# Replacements in a minibinder against a threonylcarbamoyl-AMP synthase domain protein

The target was a bacterial threonylcarbamoyl-AMP synthase C-terminal domain-containing protein.

Target sequence: MRSHYAPGAKVRLEADAPRPGEVMLGFGPVEADLNLSRAGDLTEAAANLFHHLHALDAMGAEGIAVSPIPETGLGRAINDRLRRAAAPKE

Starting binder sequence: MSIEEIVRKRLKKKLGESKELKKLLLKIKKEYPDVTDEEIIKVGKPMFENIMEEFREEMKKISSEEEIEKLIEEMLKLFVKMMKFIFNQ

Predicted structure:
């Protein structure tokens, strides 16, 4: 059985900025409520992913906007997880 | 040796001996072949520190060997859970 994580908030990927009602999960040198890695380091981002997503979801916002993250190496694993988090609940 | 130092030492030993973690690492390398062992270790180090921080207040309350072992089991399970989460296992 594959690991499934579905936050209460709607996750919106490839975001440049949050919309009203959203909190922001950043990557790279952007303003955000929590940042996976201000340096754009995929290792740091992977290490922070679990706690940052859970912390943002616990804030009770309607949505979580997530910065674009490169699809190379660890980035593919991170994006696979984020796509699962953004998937419709069924 | 402080309770924190004892926990750190024993958790590191348990992670190194974990057959479940070894099997997980093999699955990760099959699914993500361009992720190196060095990168996985670099992910694991800050994860370990985050878990140590999460349980720091509980460590202050420990008064028995049995409580130490229970705590280490919980921390080990969380480490494996976080690795599974990150690598979609």
């Amino acid at each position: 059985m594959r690991s499934h994580y579905a936050p209460g908030a709607k996750v919106r990927l490839e975001a440049d900025a949050p919309r009203p009602g959203e909190v922001m999960l950043g990557f790279g040198p952007v303003e955000a409520d929590l940042n996976l890695s201000r340096a754009g380091d995929l290792t740091e981002a992977a290490a922070n992913l679990f706690h940052h997503l859970h912390a943002l979801d616990a804030m009770g916002a309607e949505g979580i906007a997530v910065s674009p993250i490169p699809e190379t190496g660890l980035g593919r694993a991170i994006n696979d997880r984020l796509r699962r988090a953004a998937a419709p609940k069924e | 040796m402080s309770i924190e130092e004892i926990v750190r030492k024993r958790l590191k030993k348990k992670l190194g001996e974990s057959k479940e973690l070894k099997k997980l690492l093999l699955k990760i390398k099959k699914e993500y072949p361009d992720v190196t062992d060095e990168e996985i270790i670099k992910v694991g180090k800050p994860m370990f520190e985050n878990i140590m921080e999460e349980f720091r207040e509980e460590m202050k309350k420990i008064s028995s060997e049995e409580e130490i072992e229970k705590l280490i089991e919980e921390m080990l399970k969380l480490f494996v859970k976080m690795m599974k989460f990150i690598f979609n296992q």

All structures and binding outcomes described here were computed, and none was measured experimentally.

## 1. Y32Q, K42T and F85V

The variant combining Y32Q, K42T and F85V underperformed badly in silico against the starting design, which served as the reference. In the reference, binder Tyr32 lay against target Arg76 and Ala77 and hydrogen-bonded to Asp80, while binder Lys42 rested on target Thr43. Binder Phe85 nestled among target Tyr5, Leu49, Phe50, Leu53, His54 and Arg81. The variant could not be placed reliably on the target. Removing two aromatic rings probably cost much packing, but no single replacement could be blamed.

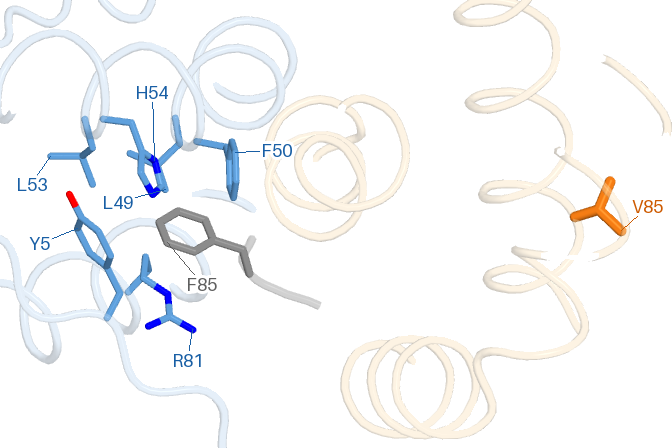
F85V laid onto the earlier pose near target Tyr5, Leu49, Phe50 and Arg81, with the old side chain in gray, the new one in orange and target residues in blue. Each close-up shows one of several predicted models, with close polar atoms joined by dashes; a bond that most other predictions lack is treated as absent in the text.

## 2. Y32H

Y32H alone produced a large predicted loss, and the binding mode became uncertain. Histidine is aromatic and can form hydrogen bonds, but it is shorter than tyrosine. From this binder loop, it probably could not both cover target Arg76 and Ala77 and reach Asp80.

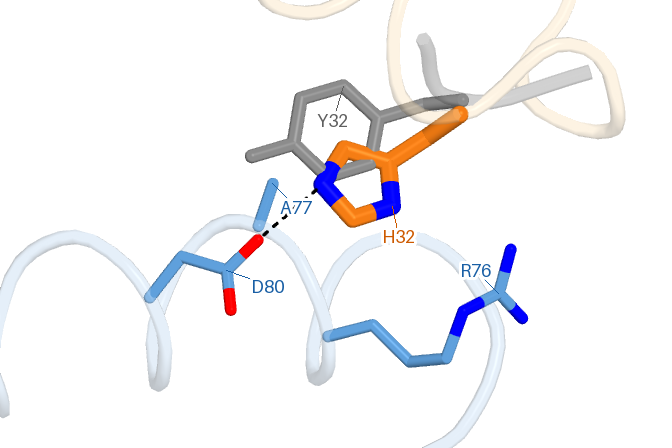
Y32H beside target Arg76, Ala77 and Asp80.

## 3. Y32R

With Y32R, the design was expected to be a much weaker binder. No dependable complex emerged. Arginine could in principle pair with target Asp80, but it would also bring positive charge toward Arg76, and its flexible chain may have been a poor substitute for a flat ring.

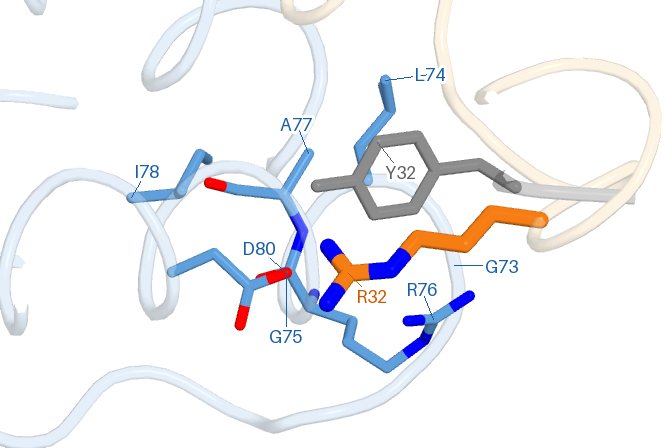
Y32R laid onto the earlier pose, with target Arg76, Ala77, Asp80 and their neighbors.

## 4. K42R

K42R was predicted to be harmless but offered no advantage, so the reference was kept. Arginine, in the binder's third helix, leaned on target Thr43 just as lysine had. Either long, basic side chain apparently sufficed for this contact.

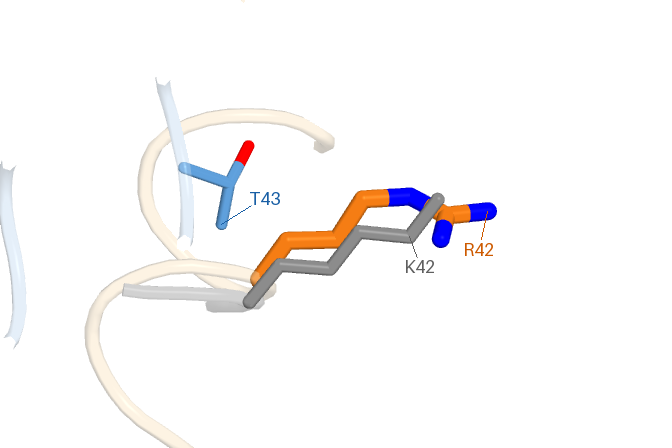
K42R next to target Thr43.

## 5. Y32I

The Y32I variant was a far poorer predicted binder. Ile32 kept no consistent contact with the target, and the binder shifted, pulling its Val35 away from target Gly73 and Leu74. New contacts, including a hydrogen bond from binder Asn50 to target Asn48, did not compensate. Hydrophobicity alone seemed insufficient at position 32, as isoleucine lacks both the ring and the hydroxyl of tyrosine.

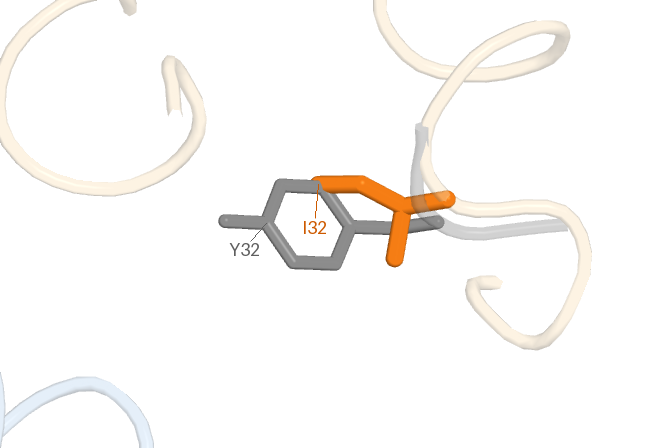
Y32I, with the old binder laid onto the new pose.

## 6. E31K, E54I and F85I

Together, E31K, E54I and F85I were predicted to be very harmful. In the reference, binder Glu31 hydrogen-bonded through its backbone to target Arg76 and lay near the like-charged Asp80, while binder Glu54 hydrogen-bonded to target His51. Lysine might have eased the repulsion, but isoleucine could neither keep the bond at position 54 nor match the broad ring at position 85. The variant had no trustworthy placement, and the individual effects remained unresolved.

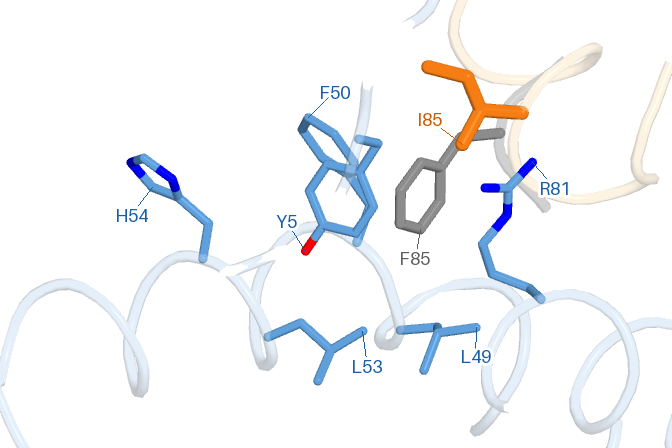
F85I among target Tyr5, Leu49, Phe50, Leu53, His54 and Arg81.

## 7. N88D

N88D left predicted binding essentially unchanged and was not adopted. Asn88, in the binder's tail, had hydrogen-bonded to target Ala77 and Arg81 and packed against Asp80, Arg81 and Arg84. Asp88 only grazed target Met1 and Ser3. However, binder Gln89 took over the bond to the Ala77 backbone and settled against Asp80 and Arg81, so a neighboring amide may have made up the difference.

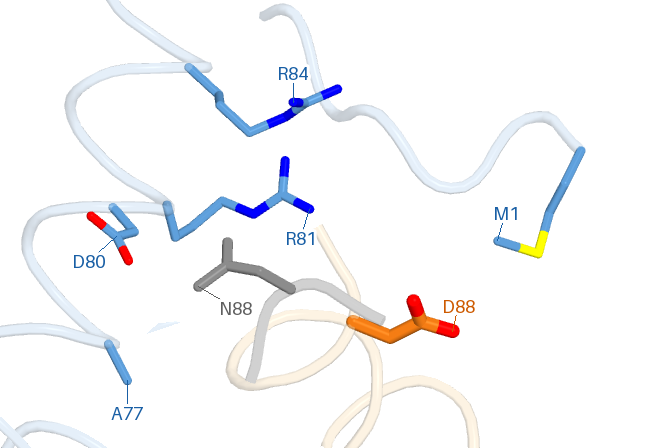
N88D with target Met1, Ala77, Asp80, Arg81 and Arg84.

## 8. D34T, V35K and E54M

A large predicted loss followed from combining D34T, V35K and E54M. Binder Asp34 had hydrogen-bonded to the backbone of target Gly73, and binder Val35 had covered Gly73 and Leu74. The variant's position on the target was poorly defined. Placing a charged lysine against this nonpolar patch was one plausible cause, and losing the Glu54 bond to target His51 was another.

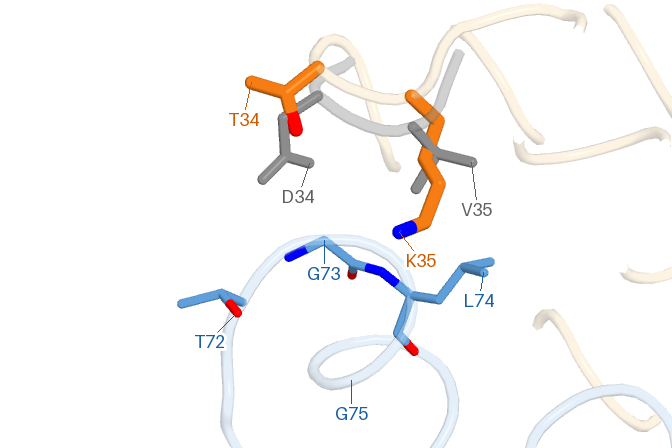
V35K and D34T laid onto the earlier pose beside target Thr72, Gly73, Leu74 and Gly75.

## 9. D34S

The D34S variant performed about as well as the reference in silico and did not displace it. Ser34 merely brushed target Gly73 where aspartate had formed a hydrogen bond, and binder Val35 also lost touch with Gly73. These contacts therefore appeared to contribute little.

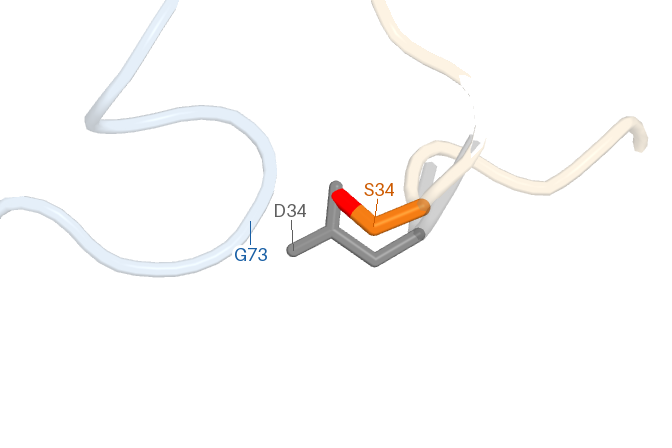
D34S near target Gly73.

## 10. Y32D

Y32D was predicted to be strongly harmful, and it left no credible bound arrangement. Aspartate removed the ring that had lain on target Arg76 and Ala77, and it might have been repelled by Asp80. As with histidine, arginine and isoleucine, the likely problem was an inability to supply tyrosine's packing and hydrogen bond together.

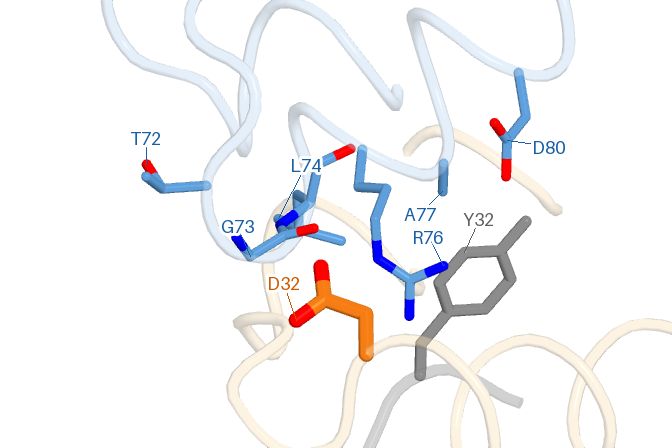
Y32D laid onto the earlier pose, with target Arg76, Ala77, Asp80 and nearby residues.

## 11. Q89R

Q89R, at the binder's C-terminus, gave a poorer predicted binder. Gln89 had made only glancing contact with target Met1, whereas Arg89 came close to the like-charged target Arg76. Binder Asn88 also lost its bond to the Ala77 backbone and its packing on Asp80. Repulsion and a disturbed tail may have outweighed any relief from binder Glu31 no longer lying near Asp80.

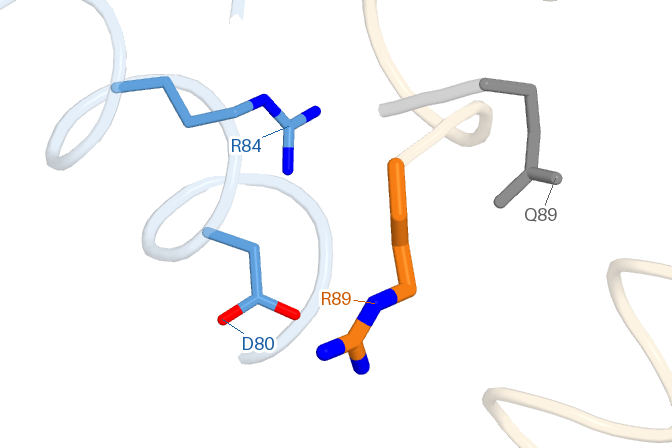
Q89R with target Asp80 and Arg84, the old binder laid onto the new pose.

## 12. D34E

The D34E variant outperformed the reference in silico and became the new reference. In place of aspartate's hydrogen bond to the target Gly73 backbone, Glu34 packed against Gly73 and formed a salt bridge with Arg76. Binder Val35 lost its Gly73 contact, as it had with D34S. The extra methylene probably let the carboxylate reach a charged partner that neither aspartate nor serine had engaged.

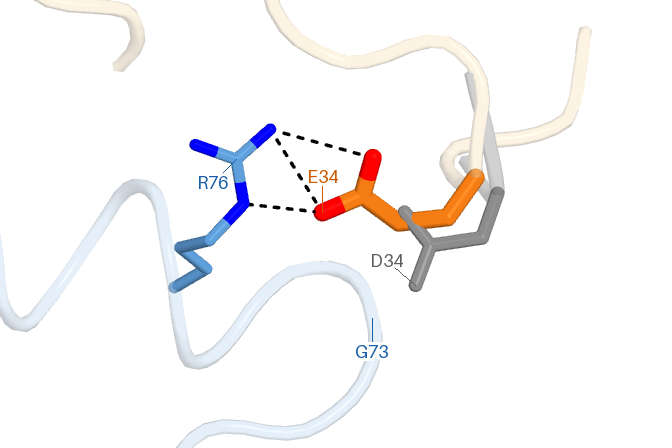
D34E beside target Gly73 and Arg76.

## 13. I3L, P46V and M82I

Adding I3L, P46V and M82I brought a predicted gain, and all three were carried into the reference. Binder position 3 made no lasting target contact with either side chain. Val46 sat on target Ala47 as proline had, and Ile82 kept methionine's contact with target Phe50 but not with His51. These contacts did not explain the gain. Removing a proline may have steadied the binder's third helix, but that replacement was not tested alone.

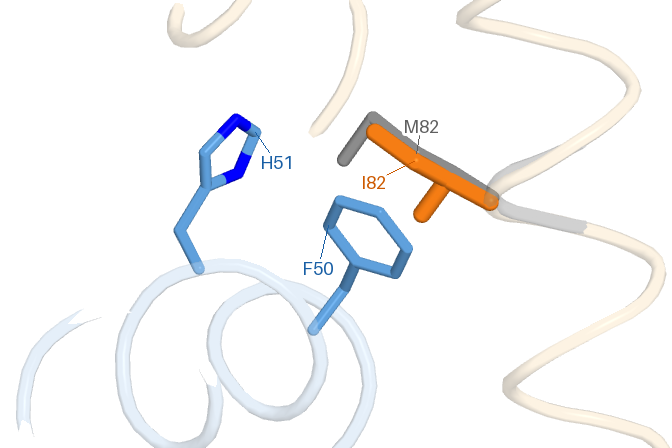
M82I next to target Phe50 and His51.

## 14. E34R, V35I and F85H

The combination of E34R, V35I and F85H was expected to make a far weaker binder. Arg34 gave up the salt bridge to target Arg76 and found no stable partner, and the backbone of binder Glu31 also released Arg76. Ile35 added target Gly73 to the existing Leu74 contact. His85 stayed against target Tyr5, Leu49, Phe50 and Arg81 but lost His54 and the backbone bond to Arg81. The charge reversal and the smaller, more polar ring could each have contributed.

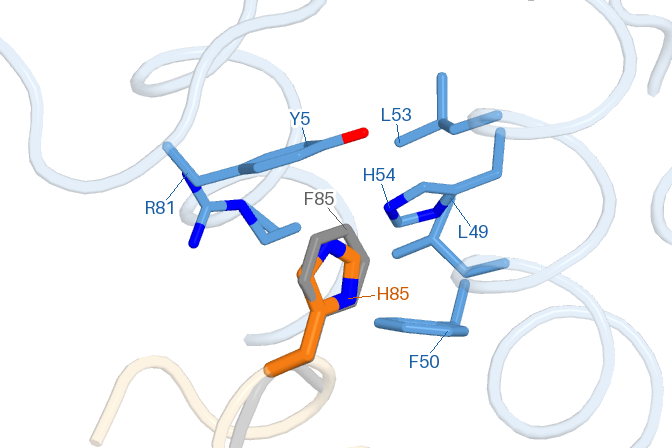
F85H among target Tyr5, Leu49, Phe50, Leu53, His54 and Arg81.

## 15. E31N, Y32H and F85K

The variant carrying E31N, Y32H and F85K underperformed by a wide margin in silico, and its complex could not be modeled with confidence. Asn31 removed a negative charge near target Asp80, while Lys85 introduced a positive one where phenylalanine had met a largely hydrophobic surface beside Arg81. Because Y32H alone had caused a large predicted loss in an earlier background, little could be inferred about the other two.

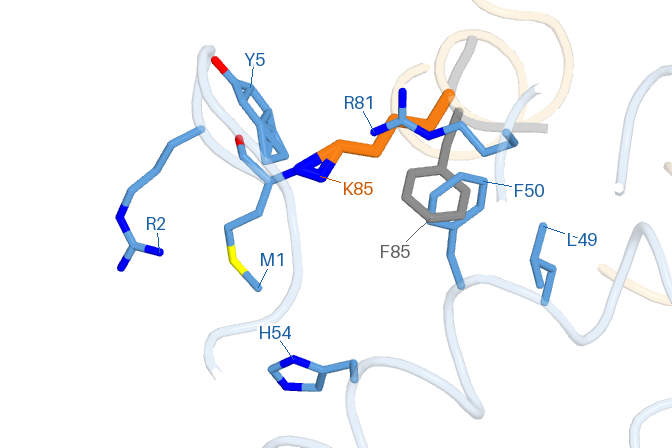
F85K with target Tyr5, Leu49, Phe50, His54, Arg81 and nearby residues.

## 16. F87D

F87D resulted in a large predicted loss. Phe87, in the binder's fourth helix, had packed against target Leu74 and Ala77, whereas Asp87 held no contact. The binder moved, breaking its Glu31 bond to target Arg76, its Glu39 contact with Leu74 and its Glu54 bond to His51. Binder Lys27 also approached the like-charged target Arg84. A small, charged side chain was probably unable to anchor the helix on this nonpolar patch.

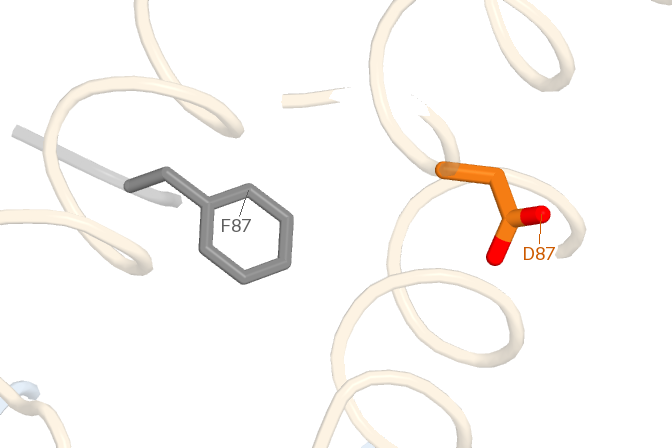
F87D, with the old binder laid onto the new pose.

## 17. P33R

With P33R, the design was a much poorer predicted binder. Pro33 had only skimmed target Arg76, and Arg33 made no persistent contact. Yet the binder shifted, its Glu31 losing the bond to Arg76 and its Glu39 and Val43 leaving target Leu74. Binder Lys27 again neared target Arg84. Proline may have served mainly to shape the loop carrying Tyr32 and Glu34, although added positive charge near Arg76 could also have mattered.

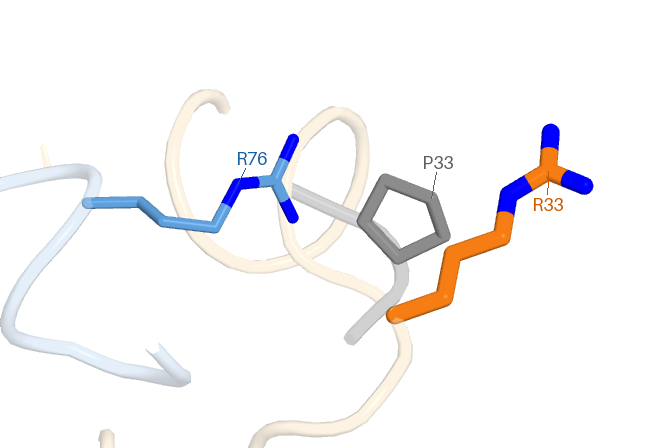
P33R near target Arg76.

## Final design and preferences of the target

The best design was variant 13, which carried I3L, D34E, P46V and M82I. It outperformed the starting design in silico, and its interface was modeled with confidence.

Final binder sequence: MSLEEIVRKRLKKKLGESKELKKLLLKIKKEYPEVTDEEIIKVGKVMFENIMEEFREEMKKISSEEEIEKLIEEMLKLFVKIMKFIFNQ

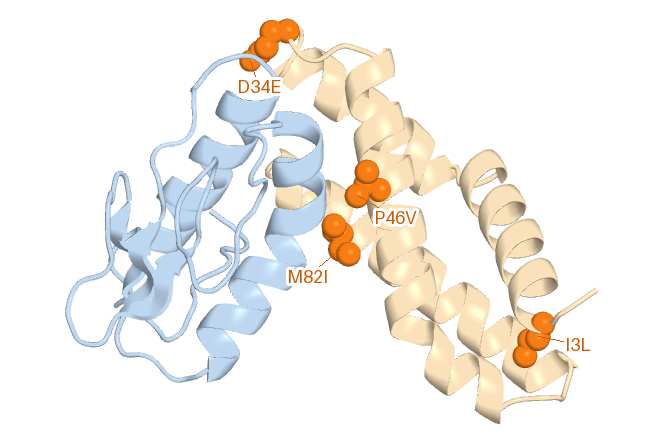
The final complex, with the target in pale blue, the binder in pale orange and the side chains that differ from the start as orange spheres.

The predictions favored a binder loop fitted closely to target Gly73, Leu74, Arg76, Ala77 and Asp80. This meant tyrosine at position 32 for packing and hydrogen bonding, proline at 33, and glutamate at 34, long enough to pair with Arg76.

They also favored hydrophobic coverage, with binder Phe87 on target Leu74 and Ala77, and binder Phe85 among target Tyr5, Leu49, Phe50, His54 and Arg81. Every variant altering Phe85 showed a large predicted loss, though each also carried other replacements. Binder Val46 on target Ala47 and Ile82 on Phe50 were supported only jointly with Leu3. Arginine at 42 and aspartate at 88 were tolerated.

The models argued against exchanging Tyr32, putting an acid at 87, or adding arginine at 33 or 89, on the side of the binder that faced target Arg76.